Varying an antibody Fv against ribosomal protein eL38

The target is eL38, a small protein of the eukaryotic large ribosomal subunit. The site addressed here combines a helix, nearby strands and their flanking loops, and it mixes acidic, basic and nonpolar side chains. All structures and binding outcomes below are computed, and none was measured in an experiment.

Target sequence: MMHPQKFVQSRPFSPLARGTWSSRTSNKMPRKIEEIKDFLLTARRKDAKSVKIKKNKDNVKFKVRCSRYLYTLVITDKEKAEKLKQSLPPGLAVKELK

Starting Fv, heavy and light variable domains: VH: QVQLQESGPGLVKPSETLSLTCTVSGFSLTSYPDHWVRQAPGKGLEWLGVINSGGNTDYNTPFTSRLTISVDTSKNQFSLKLSSVTAADTAVYYCARERTPAIAHWGQGTLVTVSS VL: EIVLTQSPDFQSVTPKEKVTITCRASQSIDIVLHWYQQKPDQSPKLLIKHASILQSGIPSRFSGSGSGTDFTLTINSLEAEDAATYYCQQSYSEIWTFGQGTKLEIK

Folding the sequences together gives this model.
Amino acid sequence: MMHPQKFVQSRPFSPLARGTWSSRTSNKMPRKIEEIKDFLLTARRKDAKSVKIKKNKDNVKFKVRCSRYLYTLVITDKEKAEKLKQSLPPGLAVKELK
Amino acid sequence: QVQLQESGPGLVKPSETLSLTCTVSGFSLTSYPDHWVRQAPGKGLEWLGVINSGGNTDYNTPFTSRLTISVDTSKNQFSLKLSSVTAADTAVYYCARERTPAIAHWGQGTLVTVSS
Amino acid sequence: EIVLTQSPDFQSVTPKEKVTITCRASQSIDIVLHWYQQKPDQSPKLLIKHASILQSGIPSRFSGSGSGTDFTLTINSLEAEDAATYYCQQSYSEIWTFGQGTKLEIK
């Protein structure tokens, strides 16, 4: 059952359009994970579909897509980020972004 | 430390709108989703909904027609409006801050009584 | 909607005994189940997240286990201060739900 109070701005403009269900609205509420342990547990879920890794100047961002949400972990320690990358579930699709 | 403080009228008349504000200190609203949870006297916890700093919300199904949660990031506040209240809406209302995957910080709660 | 059903609703317990509280979900929620303690006239407090991860500052006599639909909160050697109501809660779906609560009293 989808969340009935989700509001989608891309539909015809109307307050009554709130009754329409949208999985895209669910994707717009990102969830920030703060601990590596919690990220690994999330990545091991059966509904985890993929992980994206982006190395930025000051940090590395890991994002795991599950059925409903995108979970993000930001790591500033590059050694810990590399260890996390190596600890991801072996069957999980991993994409490193440029 | 993160602190959440509920504020608003403790007495609301039937058919009117219950309105509460939560002021968050210690961290900016831009970092975390924030929730409203209520508890009727002698009853269990009931999740009402969540909002993030971008204004995206999810509401519990029974409340979709009556509940609005909004955020004012400049004041580090988020709010609850529940329209058309009845005695069944009498409860302690908690604001709460998520540290994903769970709620890590709770306000002290404020009792709202719906009575003539 | 994911319904969480706790057992028992109420339990009167002697100090130092082991207490087990269960939470059953109406569908699989993987490990995305959390436990809260609420003492009389207080706000809830997070005890355990992700079924088994004990939170900082929570006594080691508390533990949690389970996955899928069946979850357990255990208190080894109950203390008088543990008299409270305990709630399970899932954040697997976009609509969060709590169990109905389990009230523990001291004999």

Residues are numbered sequentially along each chain, not by an antibody numbering scheme. In the starting model, the heavy-chain complementarity-determining regions (CDRs) lie along the target from K28 to E34, while the light chain covers target D38 and L41 on the helix and R45 in the following loop. Each variant is made from, and compared with, the best design so far, called the incumbent.

1. Light-chain V32→Q changes a CDR-L1 valine that rests against target R45. Computed binding goes down sharply, and the starting design remains the incumbent. The variant has no reliable modelled pose, so its contacts cannot be described. Valine is compact and nonpolar, and a longer, polar glutamine may be hard to accommodate beside the target arginine.

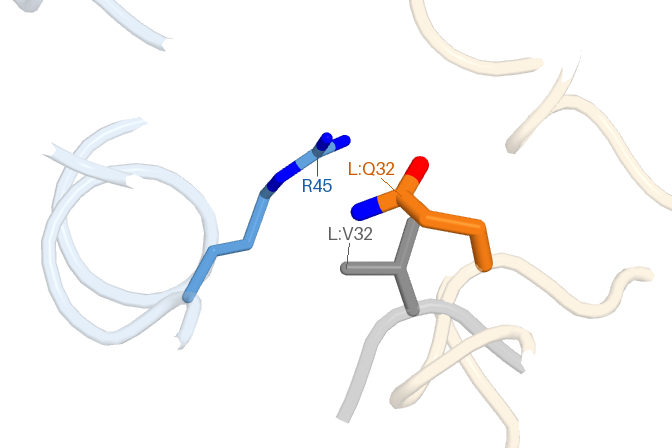
Light-chain V32→Q is shown near target R45, with the old side chain gray, the new one orange and target residues blue. In every panel, a dashed line is a polar contact in that particular model; only those that persist from model to model count as bonds in the text.

2. Light-chain H50→R replaces a CDR-L2 histidine that hydrogen-bonds to target D38 and lies against both D38 and L41. The variant comes out far behind in the prediction and is dropped. Its placement on the target is uncertain. Arginine might seem a natural partner for aspartate, but this spot probably depends on a short ring that can hydrogen-bond while fitting closely against the helix.

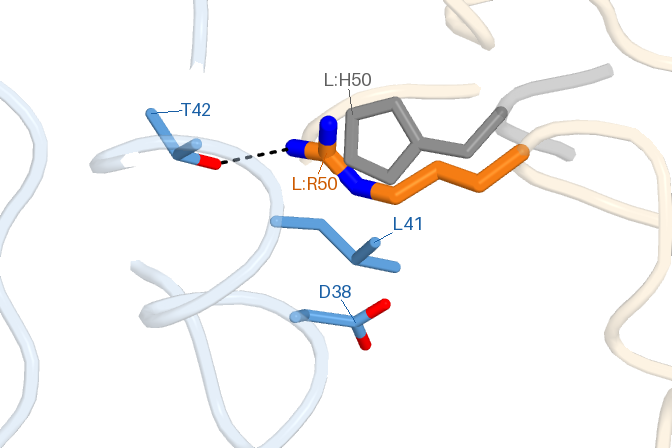
Light-chain H50→R is shown with target D38, L41 and T42.

3. Heavy-chain Y32→S shortens a CDR-H1 residue that leans on target E34 and hydrogen-bonds to it. Predicted binding is improved, making this variant the incumbent. The serine only grazes E34, but the pose shifts: heavy-chain R99 gains a salt bridge to target E35, while light-chain E94 loses its packing against target Y69. Removing the bulky ring may let the Fv settle more favorably against the acidic loop, so the benefit could arise away from the substituted residue.

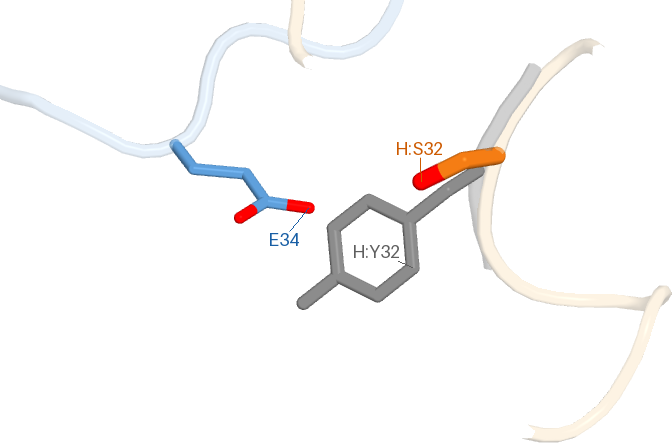
Heavy-chain Y32→S is shown beside target E34.

4. Light-chain Y92→F removes the hydroxyl from a CDR-L3 tyrosine that contacts target R45. Predicted binding is essentially unchanged, and the tyrosine stays. In a shifted pose, the phenylalanine lies against target R45 and D47, and heavy-chain P33 meets target R31. The hydroxyl appears to contribute little, and the added contacts bring no evident advantage.

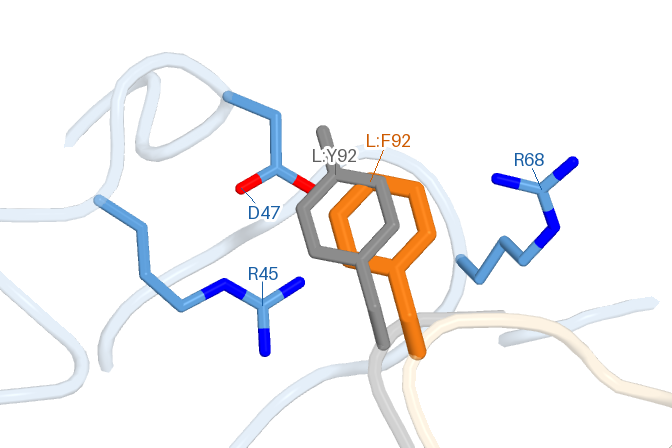
Light-chain Y92→F is shown with target R45, D47 and R68.

5. Heavy-chain R99→H alters the CDR-H3 arginine that rests on target E34 and forms salt bridges with E34 and E35. The substitution is predicted to destabilize the complex and is not kept. Histidine still touches E34, but the salt bridges are gone; the pose moves, and heavy-chain N56 picks up contact with target M29. Being shorter and mostly uncharged at neutral pH, histidine is probably a poorer partner for these glutamates.

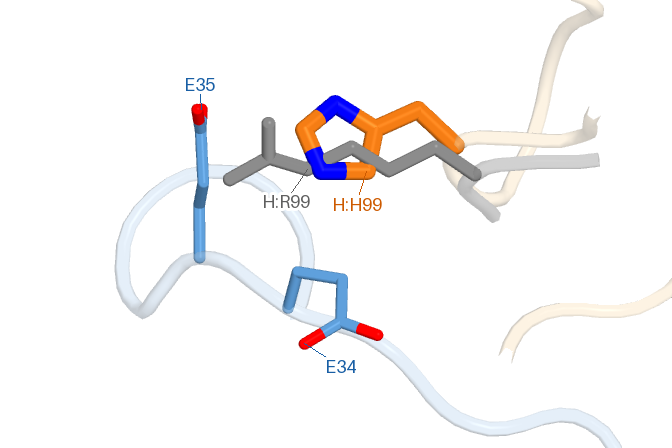
Heavy-chain R99→H is shown with target E34 and E35.

6. Light-chain Y92→H puts a smaller, more polar ring in place of the tyrosine lying against target R45. The variant comes out about level in the prediction, so the incumbent stands. Histidine only brushes target R45 and D47, while a change of pose lets heavy-chain D58 hydrogen-bond to target Y69. Either that bond offsets the looser packing, or the packing matters little to begin with.

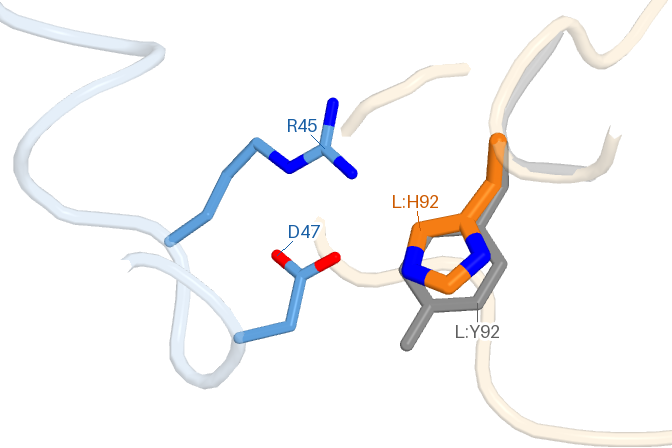
Light-chain Y92→H is shown with target R45 and D47, with the old binder laid onto the new pose.

7. Light-chain K49→R exchanges a framework lysine that forms salt bridges with target E35 and D38 and sits against D38. Computed binding goes up, and the substitution joins heavy-chain Y32→S in the incumbent. Arginine keeps the same partners. Elsewhere, heavy-chain P33 comes against target R31, and heavy-chain R99 loses its salt bridge to target E34. The contacts do not clearly explain the gain, although arginine's broad guanidinium group may meet the carboxylates with better geometry.

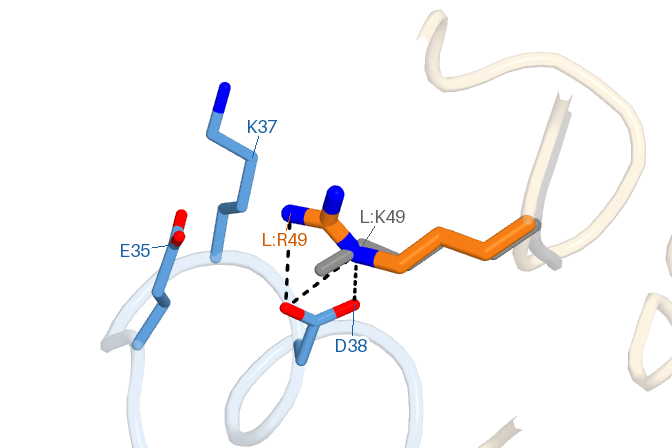
Light-chain K49→R is shown with target E35, K37 and D38.

8. Light-chain E94→Y replaces a CDR-L3 glutamate that makes only glancing contact with target N27, R68 and Y69. Computed binding holds roughly steady, and the glutamate is retained. The pose shifts, and the new ring lies against target R68 and Y69. That packing may merely compensate for removing a negative charge near the target arginine.

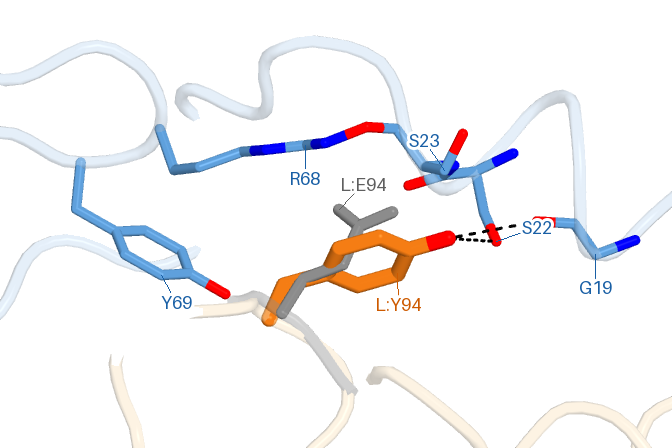
Light-chain E94→Y is shown with target G19, S22, S23, R68 and Y69, with the old binder superimposed on the new pose.

9. Heavy-chain T100→P changes a CDR-H3 threonine that hydrogen-bonds to the backbone of target K32 and touches target Y71. The prediction puts the variant about even with the incumbent, which stays. In the altered pose, proline sits against target R31 and K32. Heavy-chain R99 moves its salt bridge from target E35 to E34 and stops packing against E34. Proline cannot donate a hydrogen bond, so a compact shape may be enough at this position.

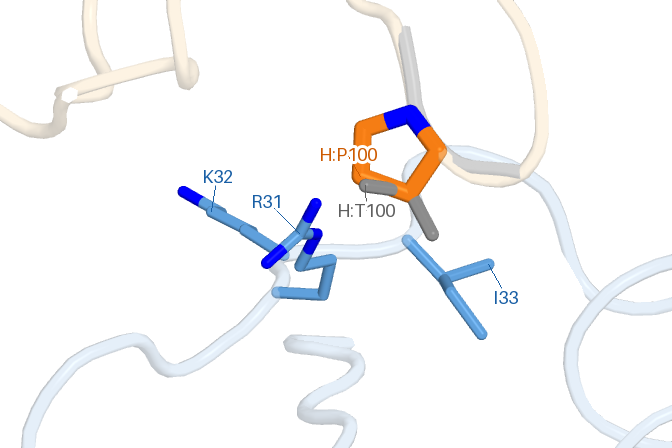
Heavy-chain T100→P is shown with target R31, K32 and I33, with the old binder laid onto the new pose.

10. Heavy-chain D58→S removes a CDR-H2 charge that skims target S26, N27, M29 and Y69. Predicted binding is much the same, and the substitution is left behind. Serine keeps only a faint contact with M29. Heavy-chain R99 regains its salt bridge to target E34, while packing is lost between heavy-chain E98 and target R31 and between light-chain Y92 and target D47. In this incumbent, the aspartate seems too loosely engaged to matter much.

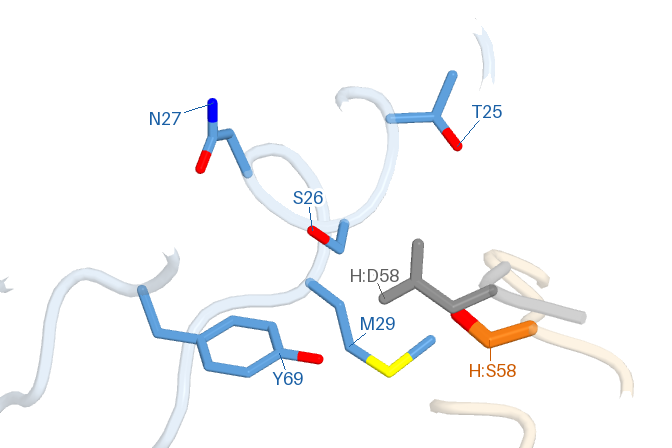
Heavy-chain D58→S is shown with target T25, S26, N27, M29 and Y69.

11. Light-chain W96→Q swaps out a CDR-L3 tryptophan that just reaches target R31. The substitution is predicted neither to stabilize nor to destabilize the complex appreciably, and it is not adopted. The pose shifts, but glutamine's contact with R31 is similarly slight. Despite its size, the tryptophan apparently supplies little of the interface.

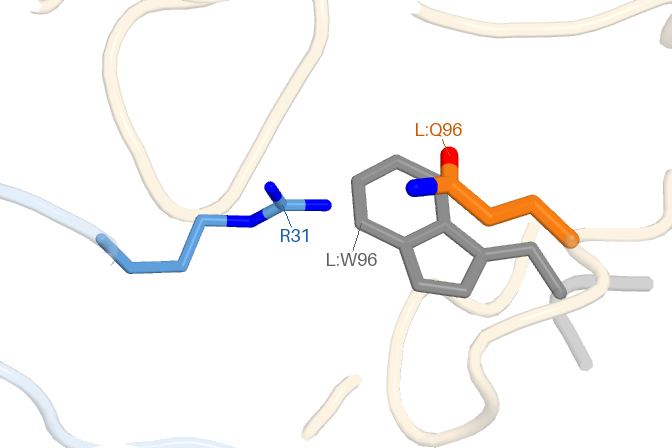
Light-chain W96→Q is shown beside target R31.

12. Light-chain S91→N enlarges a CDR-L3 residue that has no consistent contact with the target. Computed binding scarcely moves, leaving the incumbent in place. Asparagine finds no lasting partner on the target either, which probably explains why the exchange makes so little difference.

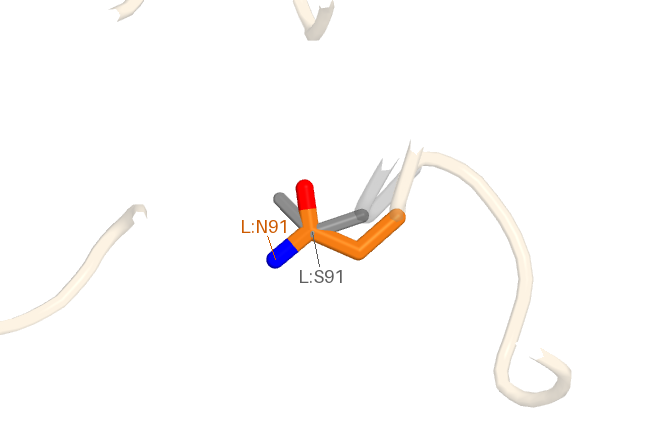
Light-chain S91→N is shown with the old binder laid onto the new pose and no target residue close enough to draw.

13. Heavy-chain E98→Q neutralizes a CDR-H3 glutamate that lies against target R31 and forms a salt bridge with it. Predicted binding is greatly reduced, and the glutamate stays. No dependable pose emerges for the variant. Because glutamine is nearly the same size and shape as glutamate, the result suggests that the negative charge facing R31 is what matters.

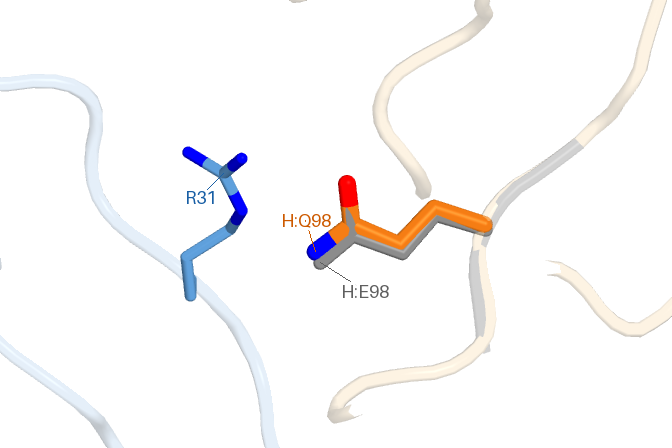
Heavy-chain E98→Q is shown with target R31, with the variant laid onto the earlier design's pose.

14. Heavy-chain T100→R introduces a long, charged side chain where threonine hydrogen-bonds to the target K32 backbone and contacts target Y71. This variant comes out far behind in the prediction and is discarded. It cannot be placed on the target with confidence. Since proline is tolerated here, losing the hydroxyl is unlikely to be the main cause. Crowding, or repulsion from target R31 and K32, is more plausible.

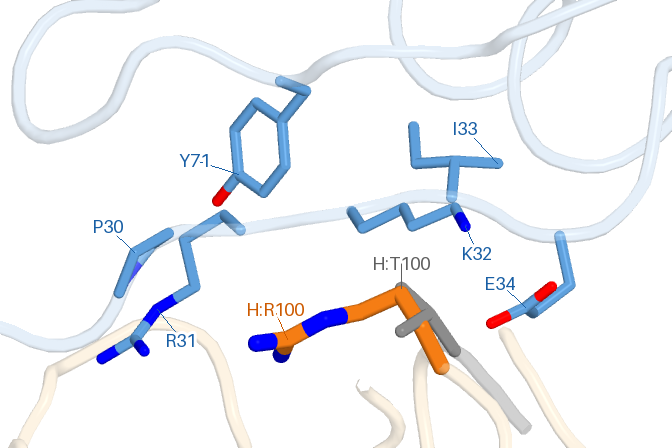
Heavy-chain T100→R is shown with target P30, R31, K32, I33, E34 and Y71.

15. Light-chain I31→E puts an acid in place of a CDR-L1 isoleucine that rests on target L41. The variant comes out ahead in the prediction and becomes the incumbent. Glutamate preserves the contact with L41 and adds a salt bridge to target R44, which is a likely source of the gain. Elsewhere, heavy-chain N52 gains a hydrogen bond to the target K28 backbone, heavy-chain D58 a salt bridge to target R68, and heavy-chain P101 contact with target D38. Meanwhile, heavy-chain T100 loses its hydrogen bond to target K32, light-chain R49 its salt bridge to target E35, and light-chain I53 its contact with target L41. These wider changes may also shape the outcome.

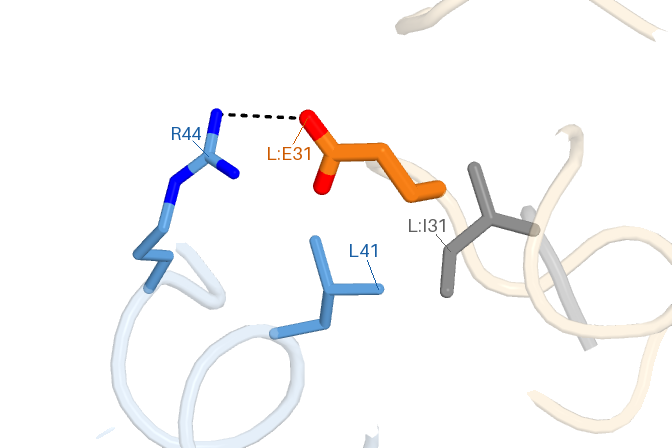
Light-chain I31→E is shown with target L41 and R44.

16. Light-chain Y92→H is now made in the new incumbent, where the tyrosine lies against target R45 and also hydrogen-bonds to it through its own backbone. Predicted binding is effectively unchanged, and the tyrosine is kept. Histidine preserves the packing and the hydrogen bond. A backbone bond needs no particular side chain, which may help explain the tolerance here.

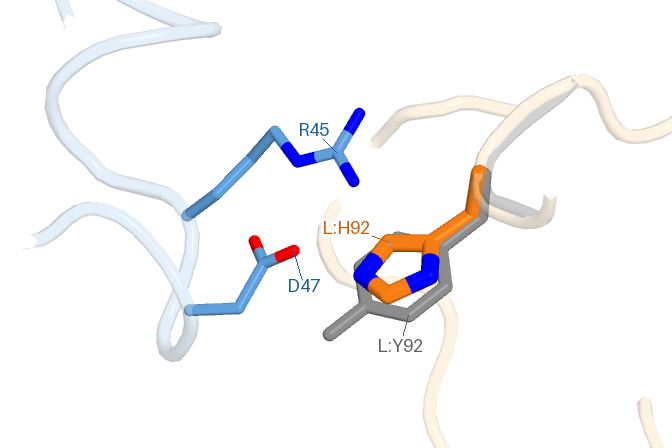
Light-chain Y92→H is shown with target R45 and D47.

The best design overall is variant 15, which carries heavy-chain Y32→S, light-chain K49→R and light-chain I31→E. It comes out far ahead of the starting Fv in the prediction, and its interface is modelled with confidence.

Final Fv sequence: VH: QVQLQESGPGLVKPSETLSLTCTVSGFSLTSSPDHWVRQAPGKGLEWLGVINSGGNTDYNTPFTSRLTISVDTSKNQFSLKLSSVTAADTAVYYCARERTPAIAHWGQGTLVTVSS VL: EIVLTQSPDFQSVTPKEKVTITCRASQSIDEVLHWYQQKPDQSPKLLIRHASILQSGIPSRFSGSGSGTDFTLTINSLEAEDAATYYCQQSYSEIWTFGQGTKLEIK

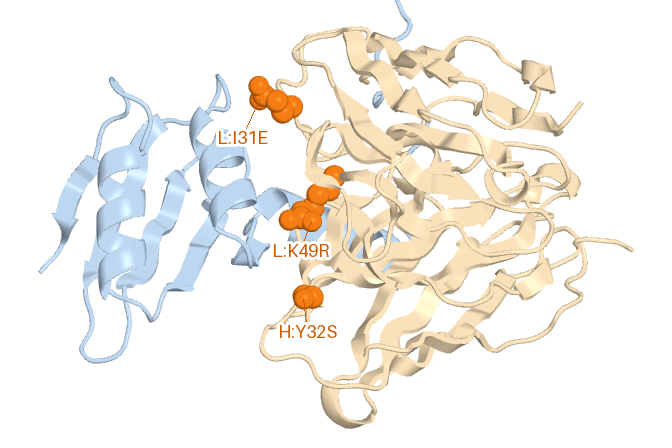
The final complex is shown with the target pale blue, the binder pale orange and the side chains that differ from the start as orange spheres.

Against this target, the predictions favor charges matched to each local patch. Acidic side chains suit heavy-chain position 98, facing target R31, and light-chain position 31, where glutamate reaches target R44 while still covering L41. Arginine is preferred over histidine at heavy-chain position 99, beside target E34 and E35, and over lysine at light-chain position 49, beside target D38.

The predictions also favor modest size at several close contacts: valine at light-chain position 32, histidine at light-chain position 50, threonine or proline at heavy-chain position 100, and serine rather than tyrosine at heavy-chain position 32. Light-chain position 92 accepts each ring tried. Light-chain positions 91, 94 and 96 and heavy-chain position 58 also tolerate their substitutions, although light-chain E94 and heavy-chain D58 form salt bridges with target R68 in the final model and may be less forgiving there. The changes to avoid, judging by the largest predicted losses, are neutralizing heavy-chain E98, putting glutamine in place of light-chain V32, and putting arginine in place of light-chain H50 or heavy-chain T100.